A phenylalanine on one of the target's helices met all three binding loops of the starting nanobody. The target was an immunity protein 63 domain-containing protein from Xanthomonadaceae, possibly a single domain of it. All structures and binding effects described here came from computation, not measurement.

Target sequence: MCDKLGHEWPLYAVPRHDGSPHVEVSGDQLSYVVTERGSEFERRTTTSQDDLLYWLTSDMVFSLAGHYELNHREAGRDFRRIMFARELELMGRINPAWRERKEAEILDILARHPYRDENEA

Starting nanobody: QVQLQESGGGLVQAGGSLRLSCAASGNISNYYNVGWYRQAPGKERELVAGIDFIDIPRYADSVKGRFTISRDNAKNTVYLQMNSLKPEDTAVYYCAVGNPFSIPRRKNFAYWGQGTQVTVSS

Predicted complex (target, then binder):
Amino acid sequence: MCDKLGHEWPLYAVPRHDGSPHVEVSGDQLSYVVTERGSEFERRTTTSQDDLLYWLTSDMVFSLAGHYELNHREAGRDFRRIMFARELELMGRINPAWRERKEAEILDILARHPYRDENEA
Amino acid sequence: QVQLQESGGGLVQAGGSLRLSCAASGNISNYYNVGWYRQAPGKERELVAGIDFIDIPRYADSVKGRFTISRDNAKNTVYLQMNSLKPEDTAVYYCAVGNPFSIPRRKNFAYWGQGTQVTVSS
């Protein structure tokens, strides 16, 4: 498995049932799984280590970008503007291909959920 | 700061329906996550349903297919439609809103309502 999450890999392999993600491995299938109180809320399965690492890194980047946005929030403006821009900046520092992947996901989100500033009618 | 107040609880027969509402004093569109938790006597508070900043809902296994979470940002209100109710759904139900963590956990919710009792009789 990928060593970029080295000392944190064992921590991801143990479910905590508190909404944090964990990883399940079955043969060459890698699963990203979210549970709380024994309930499963999300599961994504892949044979690609790059997919799994992308998903785990995306969680960290989302948390960092959200923290950044809260400290730079602009009144009356959709908070996602700052948050998404920061996600792309952080992803670009980590892996340029992951930045492009994140950008495509953001564009798809915005196609379904356009920005809405509070001053728009 | 936001204050949350649940309503719509009560006594209902098994198989029945209730719709919970959560009125917010502040703008709920400023929060990344909204959720409904419940706590039965002698048990820990558990996540029932959550909805994130892009309106993707998540449900506990025990309520999938029976409960629907939604929100109306214009009315500053979060809803939980509860259908096909069972006695084991009996609990105090709490509304909560939270800040930006990728995973909705109880500790990630900053503001909580006072709770509304739901009792499902057999």

Residues are numbered sequentially along each chain, not by an antibody scheme. The phenylalanine, Phe62, lay in a largely nonpolar patch with Leu70, Phe79, Met83 and Phe84, which the binder's loops (CDR1 to CDR3) covered. The binder's framework reached the target's Arg37 and Phe41. Each mutant was made from the best design so far, termed the parent.

## Mutant 1: positions 53, 101 and 103

Mutating phenylalanine 53 to tyrosine, phenylalanine 101 to leucine and isoleucine 103 to phenylalanine gave an interaction predicted to be far stronger than the starting one. In CDR2, Tyr53 kept the old ring's contacts with target Phe62, Phe79, Arg80, Met83 and Phe84. In CDR3, Phe101 had only grazed target Phe62 and Ser63, whereas Leu101 packed against both and against Gly66, His67 and Leu70, perhaps fitting the helix better. Residue 103 left target Pro21 and brushed Gly19. Credit could not be apportioned from this comparison, and all three mutations were carried forward.

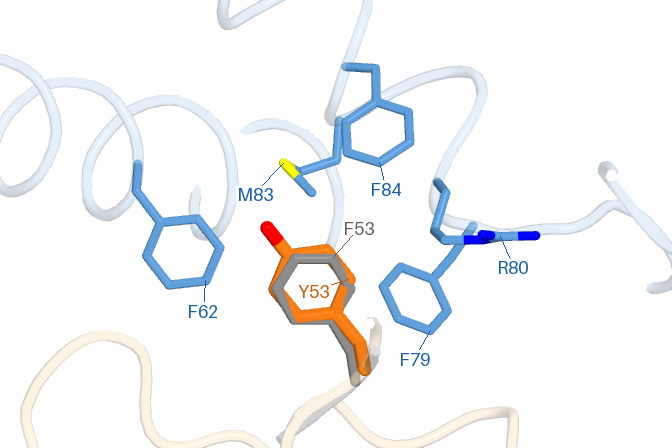
Phenylalanine 53 to tyrosine, with the old side chain gray, the new one orange and target Phe62, Phe79, Arg80, Met83 and Phe84 blue. Each close-up shows one of several predicted models, with close polar atoms joined by dashes; the text counts only contacts that most of the models share.

## Mutant 2: position 32

The tyrosine 32 to phenylalanine mutant was likely to bind far less avidly than the parent. In CDR1, Tyr32 had lain against target Phe62, Leu70, Phe79 and Met83 while hydrogen bonding to Glu69. Without the hydroxyl no reliable pose emerged, suggesting that this bond helped anchor the ring.

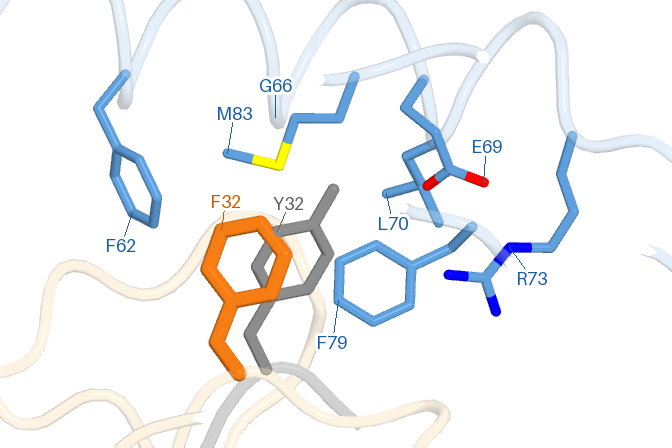
Tyrosine 32 to phenylalanine, near target Phe62, Glu69 and Phe79.

## Mutant 3: position 105

With arginine 105 changed to serine, the modelled binder seemed to bind less strongly. This CDR3 residue exchanged a hydrogen bond to the backbone of target Asp18 for one to Gly19, and the binder settled differently. Arginine's reach and charge may have better suited this acidic spot.

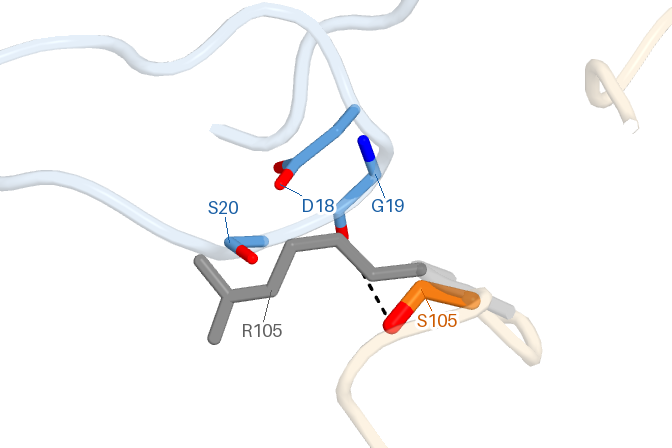
Arginine 105 to serine near target Asp18 and Gly19, with the old binder superposed on the new pose.

## Mutant 4: position 104

Changing proline 104 to tryptophan greatly weakened predicted binding and left the pose uncertain. Pro104 had made no persistent target contact, so lost contacts offered no explanation. Its rigid ring may have shaped CDR3.

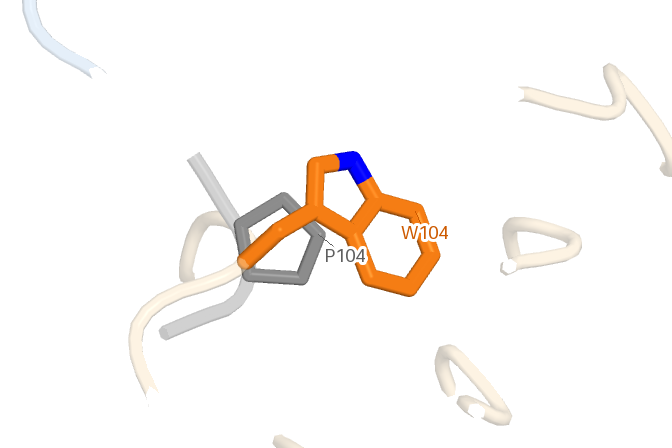
Proline 104 to tryptophan, with the mutant superposed on the earlier pose and no target residue close enough to draw.

## Mutant 5: positions 53, 55 and 102

Tyrosine 53 to arginine, aspartate 55 to serine and serine 102 to asparagine together likely made a much looser binder, which could not be placed reliably. Asp55 had rested on target His113, while Ser102 had no lasting contact. A positive charge in Tyr53's mostly nonpolar site, beside target Arg80, was a plausible but unisolated cause.

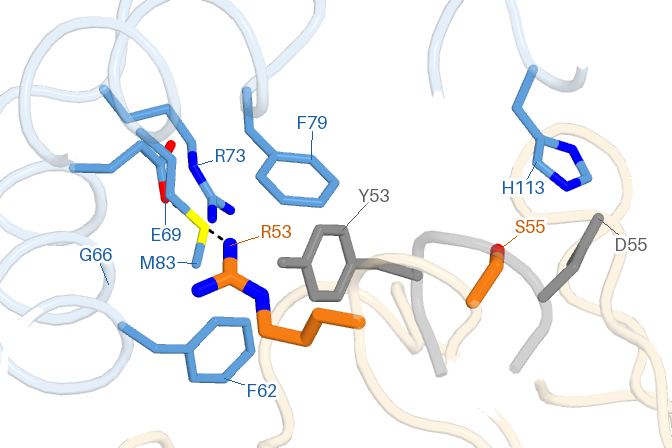
Tyrosine 53 to arginine and aspartate 55 to serine, near target Phe62, Phe79, Met83 and His113.

## Mutant 6: positions 29, 30 and 55

With serine 29 changed to tyrosine, asparagine 30 to phenylalanine and aspartate 55 to isoleucine, the predicted interaction lost much of its strength and had no dependable pose. Ser29 had skimmed target Phe79 and Arg116, and Asn30 had made a backbone hydrogen bond to Arg73 and another bond to Glu118. Large rings may have suited this polar edge poorly, although the change at 55 could also have contributed.

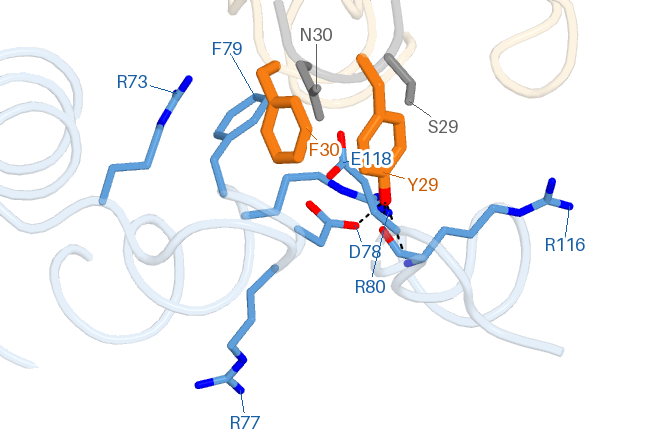
Asparagine 30 to phenylalanine and serine 29 to tyrosine, near target Arg73, Phe79, Arg116 and Glu118.

## Mutant 7: position 31

The tyrosine 31 to phenylalanine mutant was expected to bind less avidly than the parent. A marginal CDR1 contact with target Phe79 disappeared. Farther away, binder Asp61 lost its contacts with target Glu40, while binder Tyr37 gained a hydrogen bond to Glu36. These scattered changes gave no clear explanation.

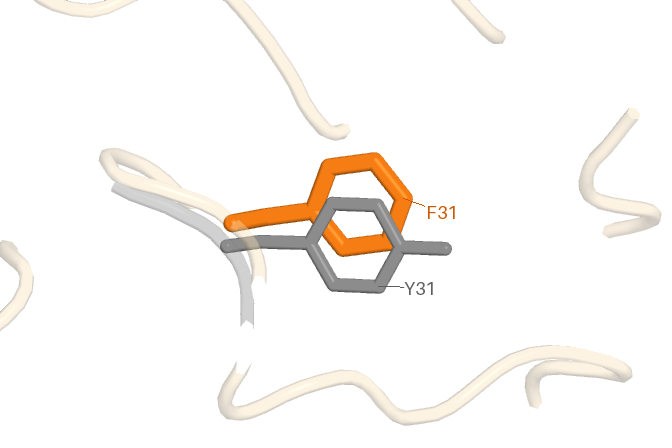
Tyrosine 31 to phenylalanine, with no target residue close enough to draw.

## Mutant 8: positions 53, 101 and 105

Combining tyrosine 53 to phenylalanine, leucine 101 to phenylalanine and arginine 105 to serine appeared, in the model, to give far weaker binding, with no trustworthy pose. The mutant gave up the hydroxyl at 53 and the leucine that had packed along the target helix, while repeating a mutation already unfavorable alone.

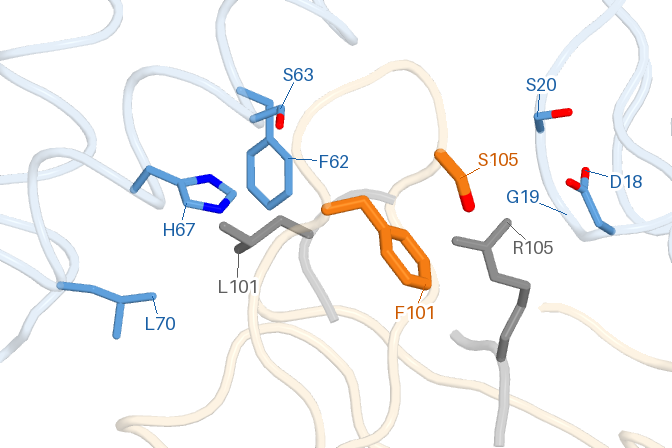
Leucine 101 to phenylalanine and arginine 105 to serine, near target Asp18, Phe62, His67 and Leu70.

## Mutant 9: positions 30, 101 and 105

The joint effect of asparagine 30 to arginine, leucine 101 to aspartate and glutamine in place of arginine 105 was to weaken predicted binding. Arg30 kept the backbone bond to target Arg73 but lost Glu118, and Gln105 no longer held Asp18. Asp101 hydrogen bonded to target Ser63 and His67 but retained little of leucine's packing. The new bonds apparently did not repay the combined losses.

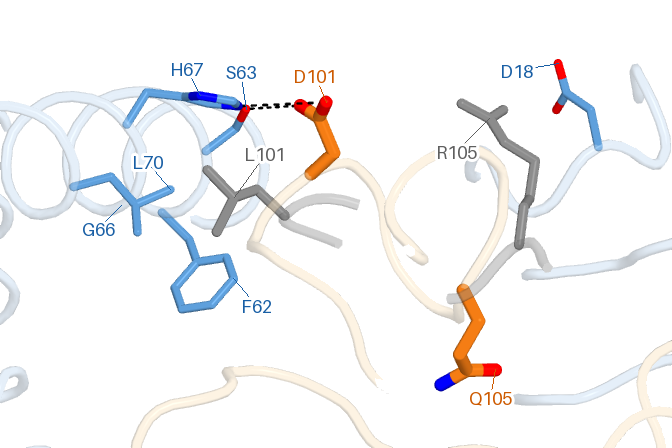
Leucine 101 to aspartate and arginine 105 to glutamine, near target Asp18, Ser63 and His67.

## Mutant 10: positions 30, 53 and 101

Asparagine 30 to aspartate, tyrosine 53 to arginine and leucine 101 to phenylalanine likely produced a far looser binder. No convincing pose was found. Both residues that had packed on target Phe62 from positions 53 and 101 were replaced, and as in mutant 5, arginine faced a mostly nonpolar site; the individual effects remained unresolved.

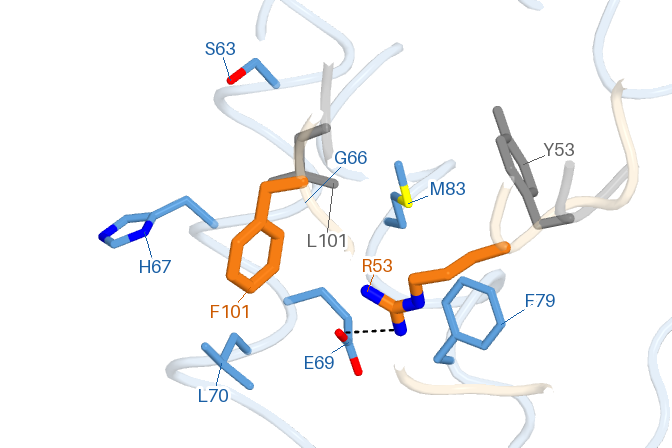
Leucine 101 to phenylalanine and tyrosine 53 to arginine, near target His67, Leu70, Phe79 and Met83.

## Mutant 11: position 101

The modelled interaction of the leucine 101 to arginine mutant was much weaker than the parent's. Arg101 formed a salt bridge with target Glu69 but approached the like charge of Arg73. The pose shifted, and despite new CDR3 packing, binder Tyr32 lost Glu69 and Phe62, and Asn30 lost Arg73. Arginine seemed to have displaced CDR1 from its partners.

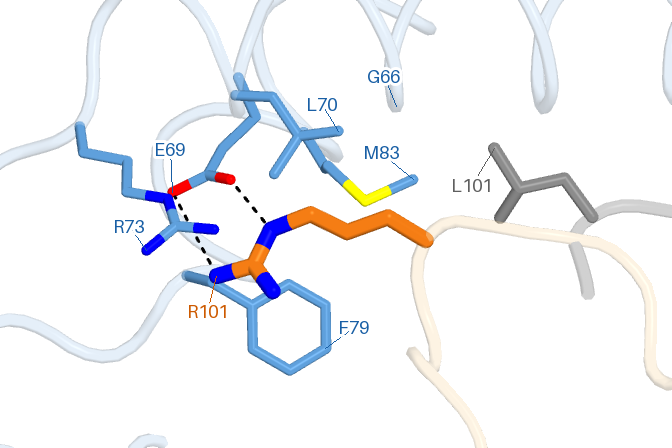
Leucine 101 to arginine near target Glu69 and Arg73, with the old binder superposed on the new pose.

## Mutant 12: position 30

The asparagine 30 to tyrosine mutant was predicted to bind far less avidly. The backbone bond to target Arg73 survived, but the bond to Glu118 was lost, as was binder Asp61's packing on Glu40. Mutant 9 had also lost the Glu118 bond with a smaller penalty, so the ring itself may have fitted poorly.

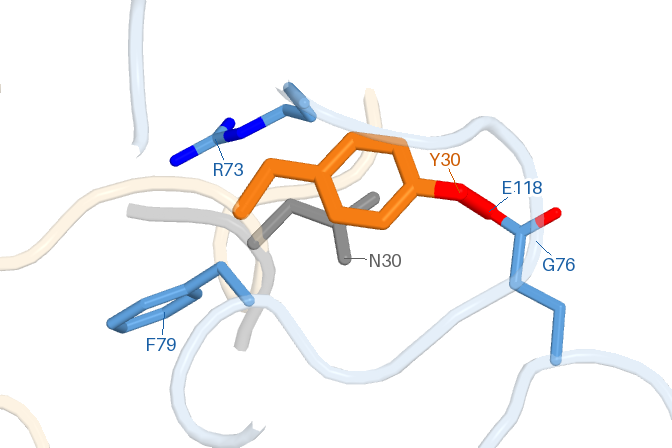
Asparagine 30 to tyrosine, near target Arg73, Phe79 and Glu118.

## Mutant 13: position 55

With aspartate 55 changed to phenylalanine, the modelled binder seemed to bind more strongly. Both side chains touched target His113, but an aromatic ring presumably offered the histidine a broader surface. Neighboring binder Ile54 gained packing on target Phe84, although Asp61 lost a hydrogen bond to the Glu40 backbone. This mutant became the parent.

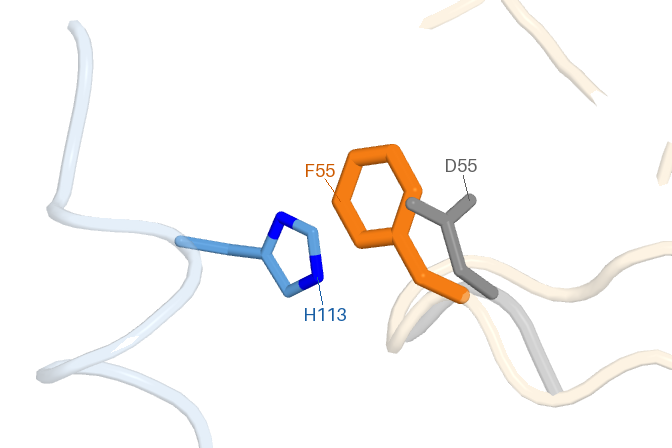
Aspartate 55 to phenylalanine, beside target His113.

## Mutant 14: positions 59, 101 and 105

Changing tyrosine 59 to isoleucine, leucine 101 to tyrosine and arginine 105 to tyrosine reduced predicted binding. Residues 59 and 105 touched the target only lightly before and after. The clearest difference lay at 101, where packing on target Gly66, His67 and Leu70 gave way to a glancing contact with Ser63, echoing the starting phenylalanine.

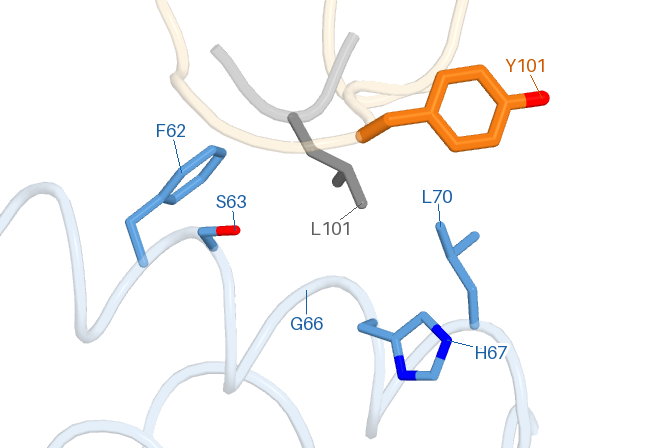
Leucine 101 to tyrosine, near target Ser63, Gly66, His67 and Leu70.

## Mutant 15: position 53

Reverting tyrosine 53 to phenylalanine likely made the binder much looser than the parent. Either ring packed on target Phe62, Phe79, Arg80, Met83 and Phe84, so the contacts did not explain the difference. The comparison nevertheless isolated the hydroxyl, suggesting that Tyr53 had contributed to the gain in mutant 1.

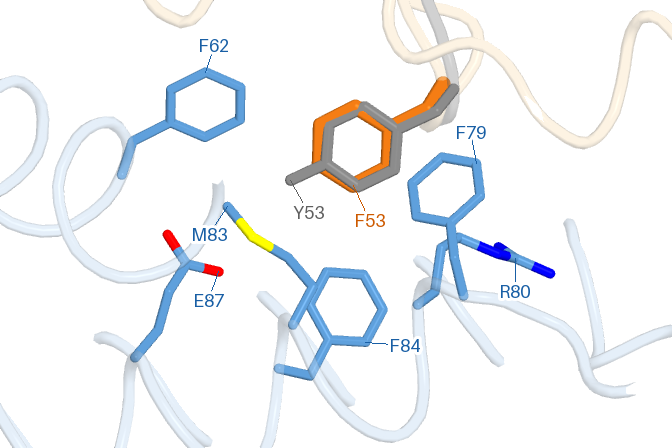
Tyrosine 53 to phenylalanine, among target Phe62, Phe79, Arg80, Met83, Phe84 and Glu87.

## Mutant 16: position 30

The asparagine 30 to aspartate mutant roughly kept the parent's predicted strength. The backbone bond to target Arg73 persisted, and this parent already lacked Asn30's bond to Glu118. Similar size may have mattered more than the new like charge near that glutamate. The parent was retained.

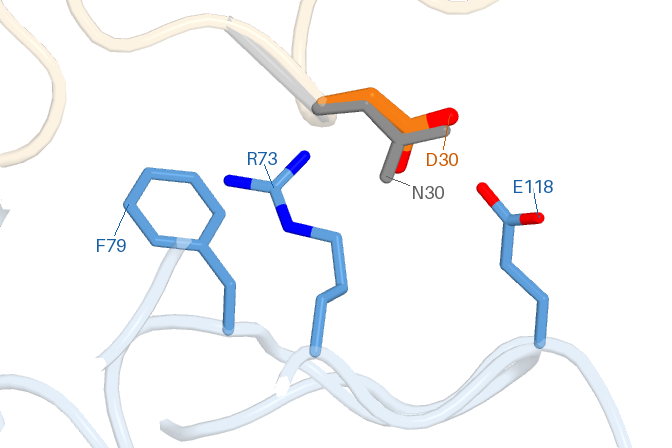
Asparagine 30 to aspartate, near target Arg73 and Glu118.

## Mutant 17: position 55

The phenylalanine 55 to glycine mutant was expected to bind less avidly. Residue 55 no longer packed on target His113, and binder Ile54 lost Phe84, although it gained a backbone hydrogen bond to His113. This mirrored mutant 13 and supported a role for the ring.

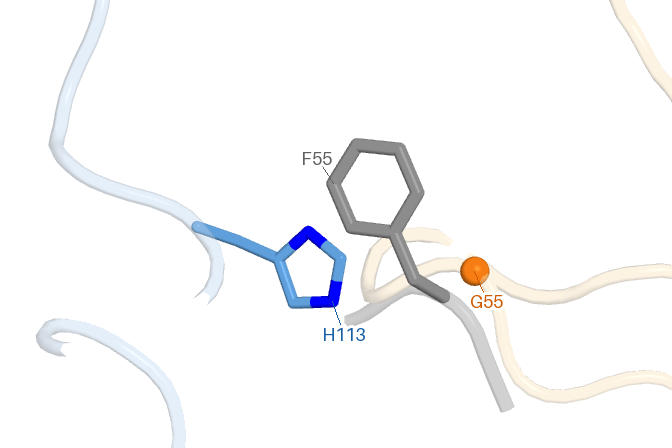
Phenylalanine 55 to glycine, beside target His113.

## Mutant 18: positions 32, 54 and 59

Tyrosine 32 to glutamate, isoleucine 54 to valine and tyrosine 59 to glutamate together appeared, by prediction, to bind far less strongly, and no secure pose emerged. Glutamate removed the ring at 32 and would have placed a negative charge near target Glu69, while valine shortened a side chain that had packed on Phe84 and Ile109. No single mutation could be blamed.

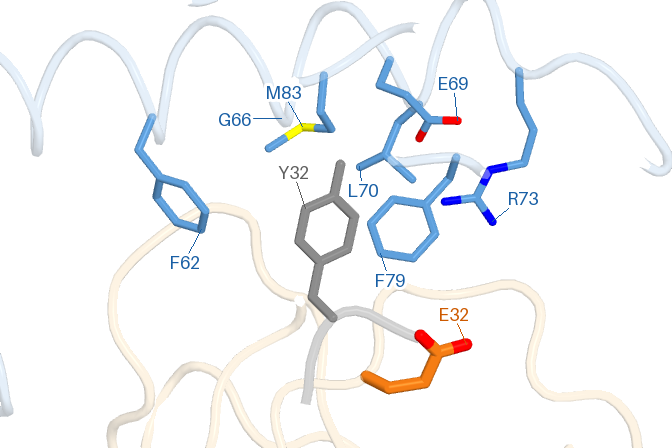
Tyrosine 32 to glutamate, near target Phe62, Glu69 and Phe79.

## The final design

The best design was mutant 13, which carried Tyr53, Phe55, Leu101 and Phe103. It had a confidently modelled interface and was predicted to bind far better than the starting nanobody.

Final sequence: QVQLQESGGGLVQAGGSLRLSCAASGNISNYYNVGWYRQAPGKERELVAGIDYIFIPRYADSVKGRFTISRDNAKNTVYLQMNSLKPEDTAVYYCAVGNPLSFPRRKNFAYWGQGTQVTVSS

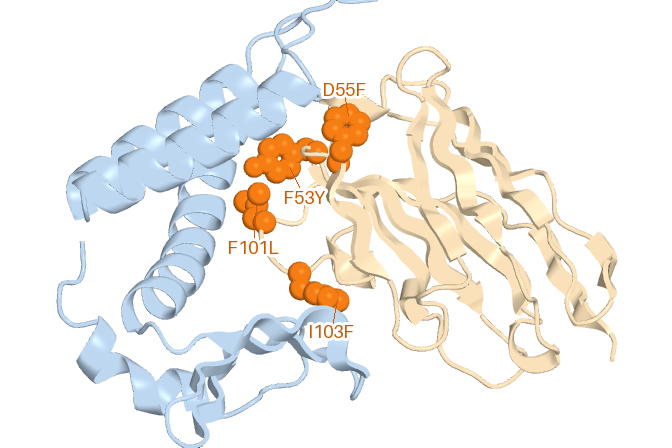
The final complex, with the target pale blue, the binder pale orange and side chains differing from the start as orange spheres.

The predictions favored tyrosines at binder positions 32 and 53, covering the target patch around Phe62, Phe79 and Met83. Both needed their hydroxyls, although only Tyr32 had an identified partner, target Glu69. They also favored leucine at 101 against target Gly66, His67 and Leu70, and an aromatic ring at 55 against His113. Position 30, whose backbone held target Arg73, was best kept small and polar. Binder Ile54 packed on target Phe84 and Ile109, and Phe103 on Gly19, Val34, Glu36 and Phe41, though neither was tested alone.

The predictions argued for keeping binder Tyr31, Pro104 and Arg105 despite their sparse contacts. They argued against a bulky ring at 30 and arginine at 101 and, on evidence from combined mutations only, against aspartate or aromatic residues at 101 and charged residues at 32 or 53.